Q: The target is a DUF7674 family protein from Nocardioides.

Target sequence: MSVRDDSAMMRSSDFVNLVIERVPEAEPKVRENLADNDGELLLHLLMSDLLRLAVSWFDHGMADPLERLLAAVDGGLAEGDDYVKGAVAVSFVDDTGWWESSTQPFIEAWPAGLQAEVDRQRSHRM

Starting nanobody: EVQLVESGGGVVQPGGSLRLSCVASRINYKLLIMAWYRQTPGNQRDWLATISFSGGADYADSVKGRFTVSRDNAKNTVYLQMNSLRPEDTALYYCRDPLGGYWGQGTLVTVSS

Predicted starting complex, target first:
Amino acid sequence: MSVRDDSAMMRSSDFVNLVIERVPEAEPKVRENLADNDGELLLHLLMSDLLRLAVSWFDHGMADPLERLLAAVDGGLAEGDDYVKGAVAVSFVDDTGWWESSTQPFIEAWPAGLQAEVDRQRSHRM
Amino acid sequence: EVQLVESGGGVVQPGGSLRLSCVASRINYKLLIMAWYRQTPGNQRDWLATISFSGGADYADSVKGRFTVSRDNAKNTVYLQMNSLRPEDTALYYCRDPLGGYWGQGTLVTVSS
């Protein structure tokens, strides 16, 4: 619907600031990303790290940070520019492996926007 | 508009120490992560160190053990303490908000005998 005005969309920097504010537990991953890449943010790699955090928190019953992280990632999909949306779709949603039965309990905990993205990707594979 | 102003550069002998400051002003959001870079003539800016709002810091291998980054969040200021300075540390030093992309103007450090 209204993702066409790039000046109003969340850029990579806005998304990462949102993550740090909402999910301070993820700040070490942001810092590591910058350090590993000579002070530059590589959003796709960070998104992969966020997915690994989310999986770990799900496996260990850490419901509160997981919910906050999923909400932030969902916000990036909903309000992000094309680059942020792409990073969520590829490096979070697709990389989860939503086609495997073992991932279904994790995905069932996702906000509606992220689950809708799984549905969108599933329809393109059929 | 974010403005980043470096200061504290100067001339120092090899083995000496110098402390740089970077003051952030007129910002519309918190500066959660700050970084230091340096540049020699004809080269790209080299990353040196990053510090988070909580004080966690990371360093390039070339400065580990000699340089320390710190911050005073009440003053919106980040510091770079440079010890055991060498002639190859001679450069223009910049602070940066890497997430927002803002750069300071730079402060010159010259290490010479």

The structures are predicted, and every ranking of binding comes from their computed interfaces rather than from measurement.

Numbering sequentially along each chain, what do the binder mutations p.Ile33Val and p.Leu99His do in the first trial?

A: The pair ranks lower than the start. Ile33 in CDR1 lies against target Ile20, Val30 and Leu34, and Leu99 in CDR3 against target Val16 and Leu41. Shrinking one and making the other polar could weaken this hydrophobic contact, but the variant's placement is uncertain.

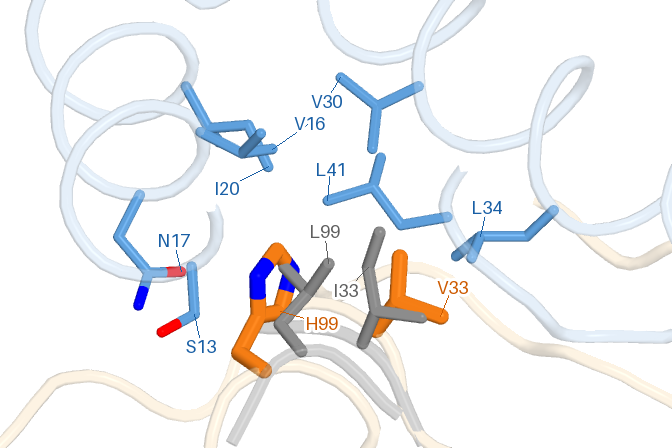
p.Ile33Val and p.Leu99His overlaid on the earlier pose near target Val16, Ile20, Leu34 and Leu41, with old side chains gray, new ones orange and target residues blue. Here and below, any dashes link polar atoms that lie close in one sampled model; some don't hold up in repeat predictions, and the text doesn't count them.

Q: What about p.Leu32Gly in CDR1?

A: It ranks lower, so the start remains the current lead. Leu32 rests against target Ile20. Glycine removes that side chain and may loosen the loop, though no reliable pose emerges to show it.

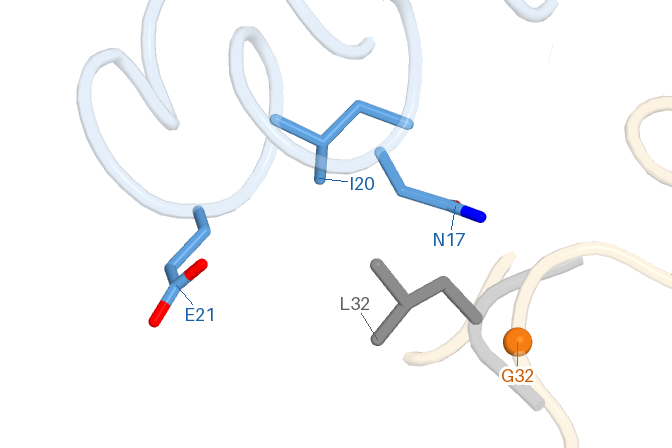
p.Leu32Gly beside target Asn17, Ile20 and Glu21.

Q: And p.Asp58Gln in CDR2 with p.Gly100Leu in CDR3?

A: Together they rank far lower. Asp58 forms a salt bridge with target Arg31 and touches target Ala35, while Gly100 only grazes target Ser13. Lost charge or added bulk could be responsible, and the uncertain model cannot separate them.

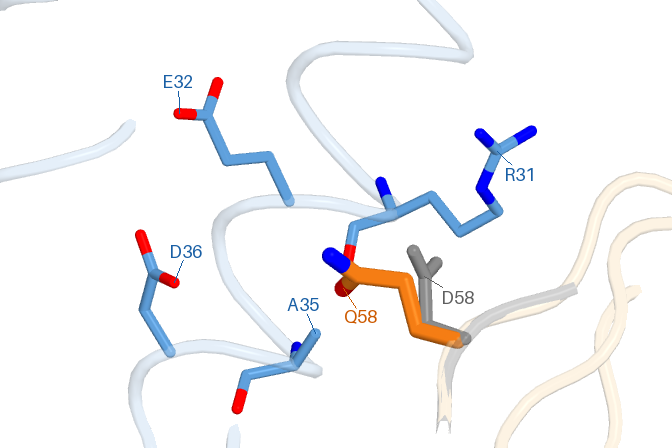
p.Asp58Gln overlaid on the earlier pose near target Arg31 and Ala35.

Q: How does p.Ile33Val fare alone?

A: Lower than the current lead. The pose is unreliable, but valine is one carbon shorter and probably fills less of the space among target Ile20, Val30 and Leu34.

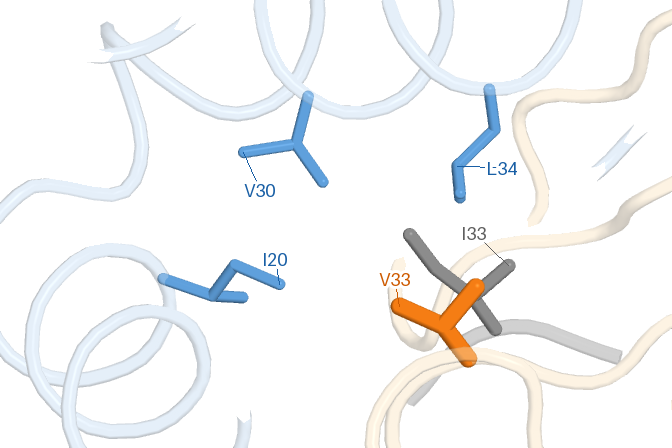
p.Ile33Val with target Ile20, Val30 and Leu34.

Q: What happens with p.Ser52Gln in CDR2?

A: The design ranks much lower. Ser52 sits against target Glu27 and hydrogen-bonds to it. Glutamine's longer, flexible arm may put its polar group in an unsuitable place, but no dependable arrangement is predicted.

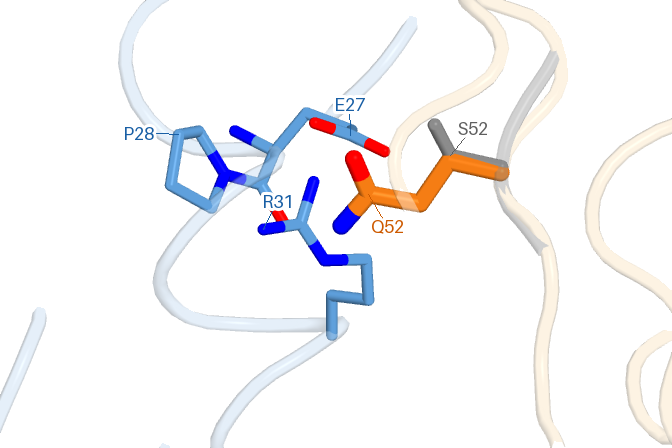
p.Ser52Gln overlaid on the earlier pose near target Glu27 and Arg31.

Q: In the same loop, what about p.Ser54His with p.Gly56Ser?

A: The ranking is about level, and the current lead stays. Ser54 only brushes target Glu27, and histidine finds no consistent partner. Position 56 skims target Arg31 either way. Binder Ser52 loses its contact and hydrogen bond with Glu27, which suggests that bond is not essential.

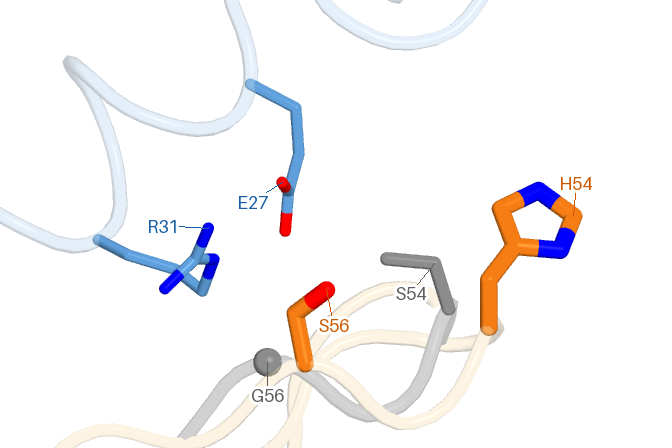
p.Ser54His and p.Gly56Ser near target Glu27 and Arg31.

Q: Where does p.Arg96Tyr in CDR3 land?

A: It ranks lower. Arg96 makes a salt bridge with target Glu40, which neutral tyrosine cannot reproduce. That is a plausible cause, although the variant has no trustworthy pose.

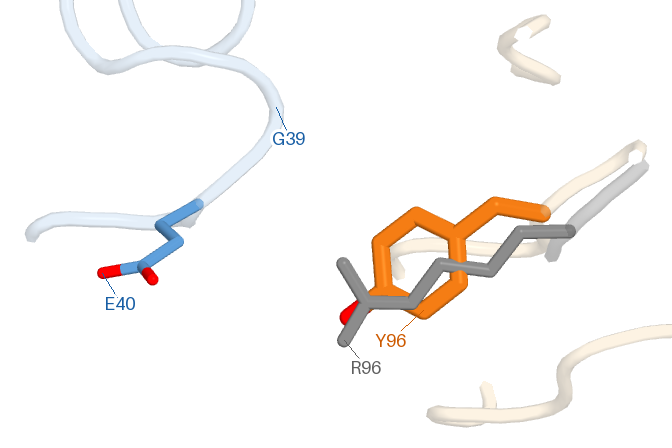
p.Arg96Tyr near target Gly39 and Glu40.

Q: What does p.Ser52Tyr do?

A: It ranks higher and becomes the current lead. Tyrosine gives up serine's hydrogen bond but lies against both target Glu27 and Arg31, whose long side chains offer surface for a ring.

The wider interface shifts too. Binder Lys30 gains a salt bridge with target Glu21, and binder Phe53 meets target Ile20 and makes a backbone hydrogen bond to Glu27. Binder Leu32 leaves Ile20, and framework Tyr37 loses its hydrogen bonds to the backbone of target Asp38 and Gly39. The gain may come from this resettling as much as from the ring.

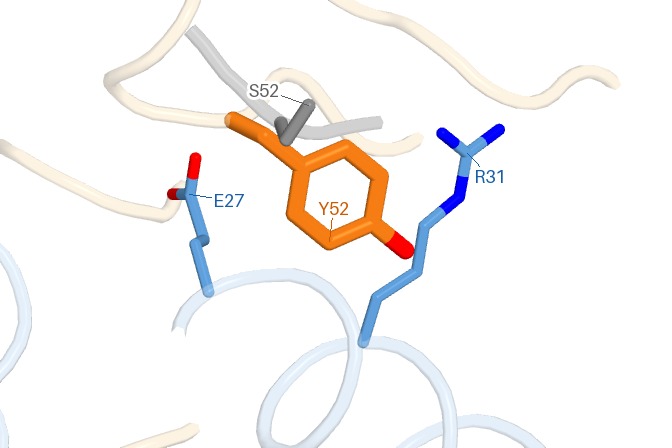
p.Ser52Tyr with target Glu27 and Arg31.

Q: On that design, how does p.Leu32Phe compare?

A: It ranks far higher and takes over as the current lead, keeping Tyr52. Leucine and phenylalanine both contact target Asn17 and Glu21, so the partners alone do not explain the jump. The broad, flat ring may cover this stretch of helix more fully.

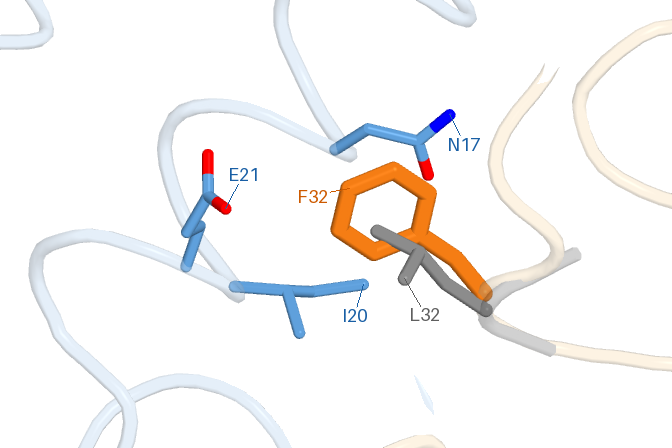
p.Leu32Phe with target Asn17, Ile20 and Glu21.

Q: What about p.Lys30Arg in CDR1 together with p.Tyr52Thr?

A: That combination ranks far lower. Arginine keeps the charge that Lys30 pairs with target Glu21 but changes its shape, and threonine removes the ring lying against target Glu27 and Arg31. Either could matter, and the new placement is unresolved.

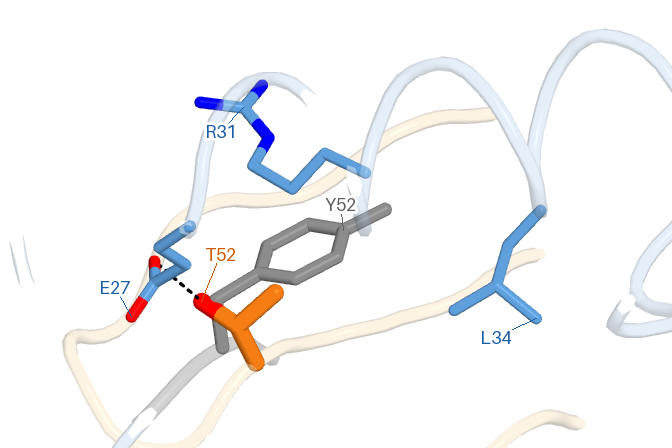
p.Tyr52Thr near target Glu27, Arg31 and Leu34.

Q: And p.Phe32Tyr with p.Pro98Ser in CDR3?

A: These rank higher, and both join the current lead. Tyr32 keeps the contacts with target Asn17 and Glu21, adds target Ile20, and hydrogen-bonds to Glu21. Pro98 rests against target Leu34, whereas serine only grazes target Gly39. Binder Tyr102 also loses a hydrogen bond to target Arg11. The new hydroxyl at 32 is an attractive explanation, but neither mutation is isolated.

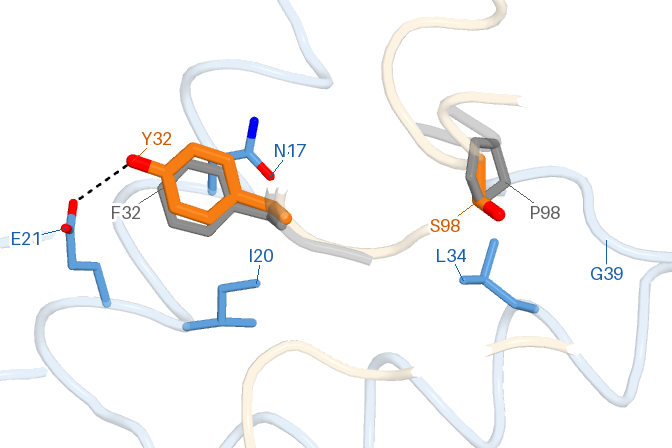
p.Phe32Tyr and p.Pro98Ser with target Asn17, Ile20, Glu21, Leu34 and Gly39.

Q: How do p.Tyr32Leu and p.Asp58Ile fare?

A: They rank far below the current lead. Leucine lacks the ring and the hydroxyl that bonds to target Glu21, and isoleucine cannot form a salt bridge with target Arg31. Both losses may count, though the binder cannot be placed with confidence.

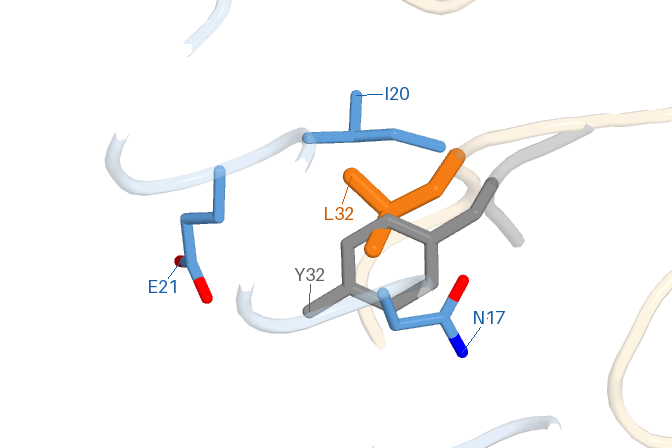
p.Tyr32Leu near target Asn17, Ile20 and Glu21.

Q: What comes of p.Ile33Tyr with p.Leu99Met?

A: A much lower ranking. Ile33 fits against target Ile20, Val30 and Leu34, and Leu99 now reaches target Ser13, Val16, Leu34 and Leu41. Tyrosine may crowd this patch and flexible methionine may fit it less snugly, but the pose is too doubtful to tell.

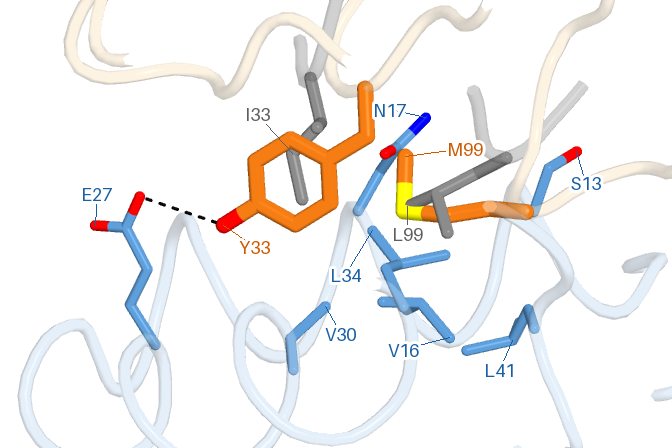
p.Ile33Tyr and p.Leu99Met near target Val16, Val30, Leu34 and Leu41.

Q: What does p.Asp58Gln do by itself?

A: It ranks far lower. The salt bridge with target Arg31 dwindles to a glancing contact. Binder Ala57 also loses its backbone hydrogen bond to Arg31, and binder Arg96 its salt bridge with target Glu40. The charge at 58 seems to help hold the wider interface in place.

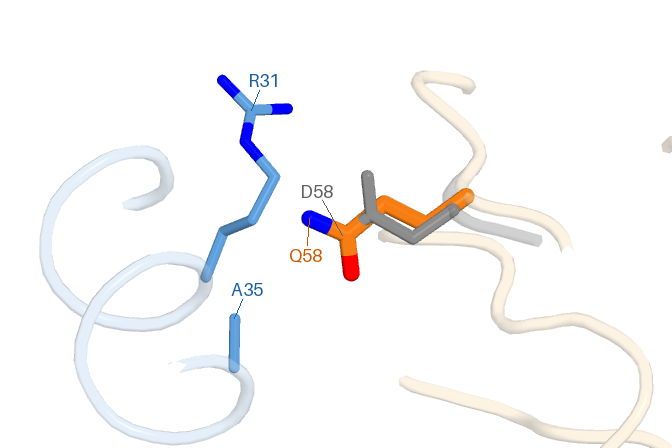
p.Asp58Gln with target Arg31 and Ala35.

Q: And p.Asp58Glu?

A: This ranks lower, a smaller drop than with glutamine. Glutamate keeps the salt bridge and also lies against target Arg31, so the contacts show no obvious loss. Its extra carbon may make the pairing less well aligned or more costly to hold still.

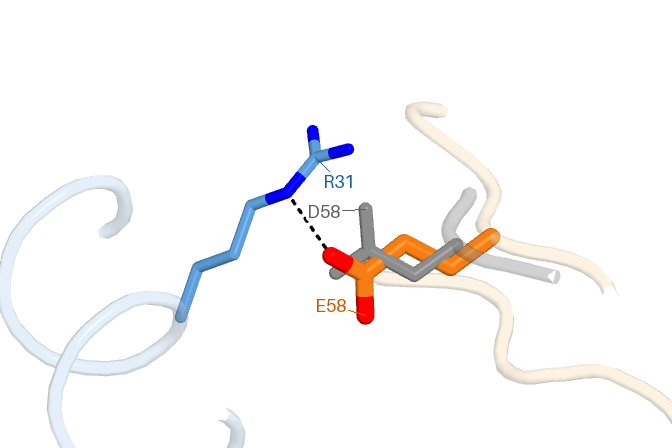
p.Asp58Glu with target Arg31.

Q: Back in CDR1, what about p.Tyr32Gly?

A: The variant ranks far lower. Tyrosine's contacts with target Asn17, Ile20 and Glu21, hydrogen bond included, shrink to a faint touch on Asn17. Binder Lys30 loses its salt bridge with Glu21, suggesting that the ring steadies its neighbor. Binder Tyr102 regains its bond to target Arg11 without making up the difference.

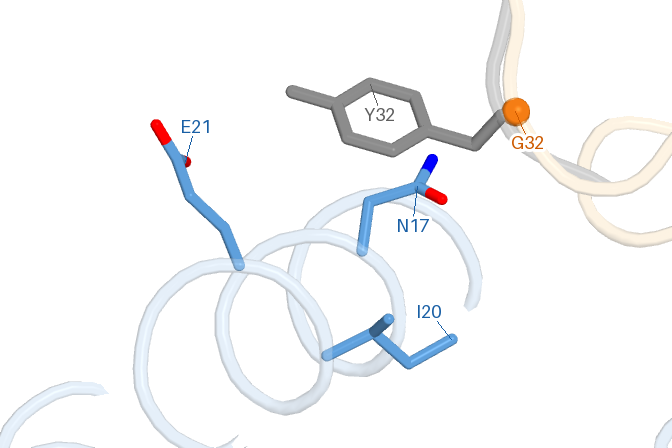
p.Tyr32Gly with target Asn17, Ile20 and Glu21.

Q: How does p.Tyr32Phe with p.Asp58Ser compare?

A: It ranks much lower, with an uncertain placement. Phenylalanine drops the hydroxyl that bonds to target Glu21, and serine the charge facing target Arg31. Since Phe32 serves well in an earlier lead, position 58 is the likelier cause, though this trial cannot establish that.

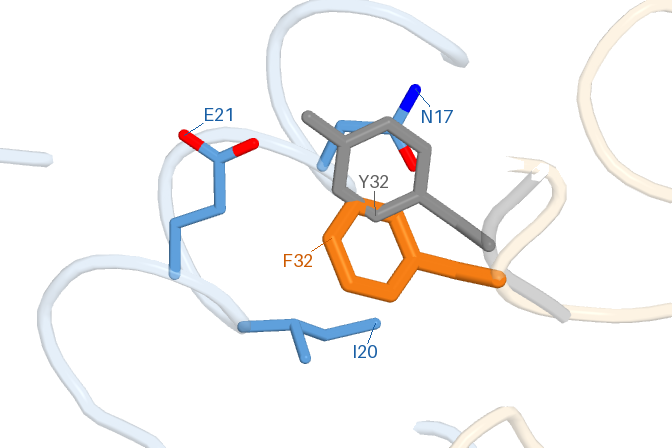
p.Tyr32Phe near target Asn17, Ile20 and Glu21.

Q: What about p.Lys30Arg with p.Tyr32Gln?

A: Far lower than the current lead. Arg30 finds no stable partner in place of lysine's salt bridge, and Gln32 keeps only target Asn17, so neither holds target Glu21. Binder Tyr102 again bonds to target Arg11. Arginine need not be at fault, because the bridge also disappears when glycine replaces the ring.

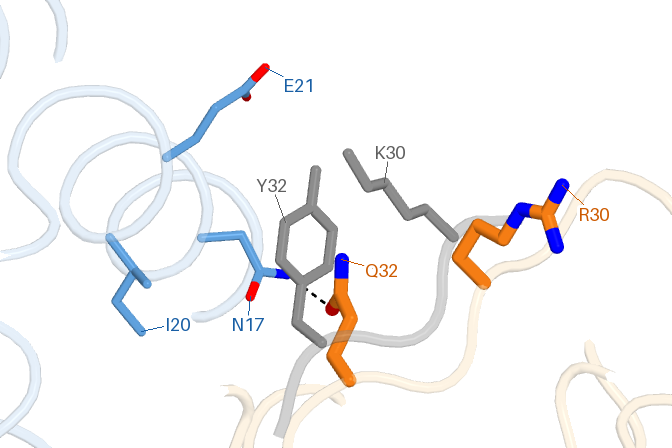
p.Lys30Arg and p.Tyr32Gln near target Asn17, Ile20 and Glu21.

Q: And p.Tyr52Lys with p.Ser54Gln?

A: The pair ranks far lower. In the current lead, Tyr52 lies against target Arg31, and Ser54 hydrogen-bonds to target Glu27 through both backbone and side chain. Lysine would bring a positive charge near Arg31, and glutamine may overshoot Glu27. Without a credible pose, both remain inferences.

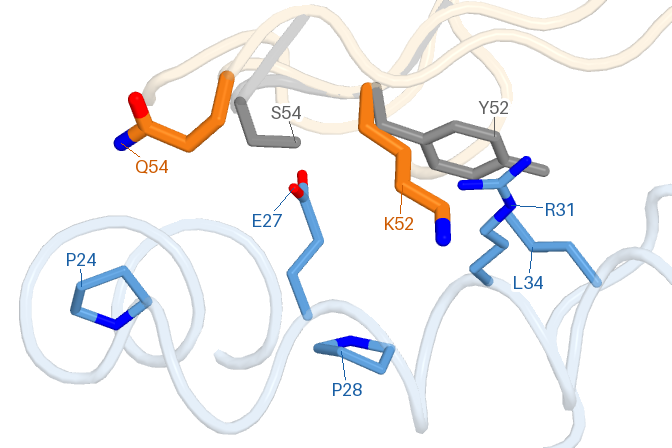
p.Tyr52Lys and p.Ser54Gln overlaid on the earlier pose near target Glu27 and Arg31.

Q: Which design is best overall?

A: The one carrying p.Leu32Tyr, p.Ser52Tyr and p.Pro98Ser relative to the start. It ranks far higher than the start, and its interface is predicted with confidence.

Final nanobody: EVQLVESGGGVVQPGGSLRLSCVASRINYKLYIMAWYRQTPGNQRDWLATIYFSGGADYADSVKGRFTVSRDNAKNTVYLQMNSLRPEDTALYYCRDSLGGYWGQGTLVTVSS

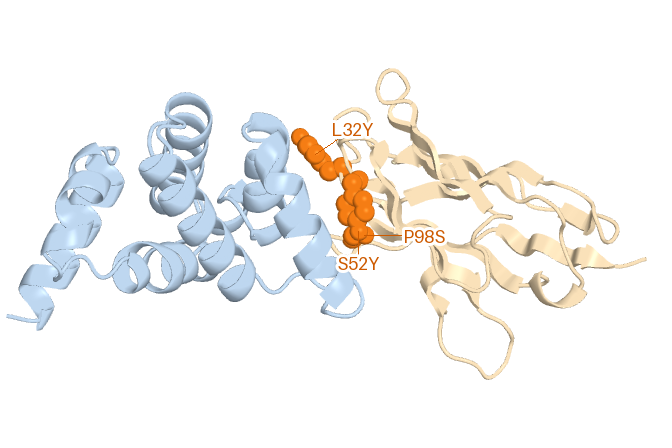
The final complex, with the target pale blue, the binder pale orange and side chains that differ from the start as orange spheres.

Q: What does this target want from a binder?

A: The predictions favor a hydrophobic center bordered by matched charges. Binder Ile33, Phe53 and Leu99 cover the patch formed by target Val16, Ile20, Val30, Leu34 and Leu41. Position 32 favors an aromatic ring against target Asn17 and Glu21, with tyrosine adding a hydrogen bond. Position 52 does best with tyrosine against target Arg31, while Ser54 and the backbone of Phe53 hydrogen-bond to target Glu27.

Three salt bridges complete the modelled interface: binder Lys30 with target Glu21, binder Asp58 with target Arg31, and binder Arg96 with target Glu40. At 58, both the negative charge and the short side chain appear to matter.

The predictions disfavor neutralizing 58 or 96, removing the side chain at 32, shortening Ile33, and placing glutamine at 52. Replacements at 30, 54 and 99, like Ser98, appear only alongside other mutations, so the preferences there are less certain.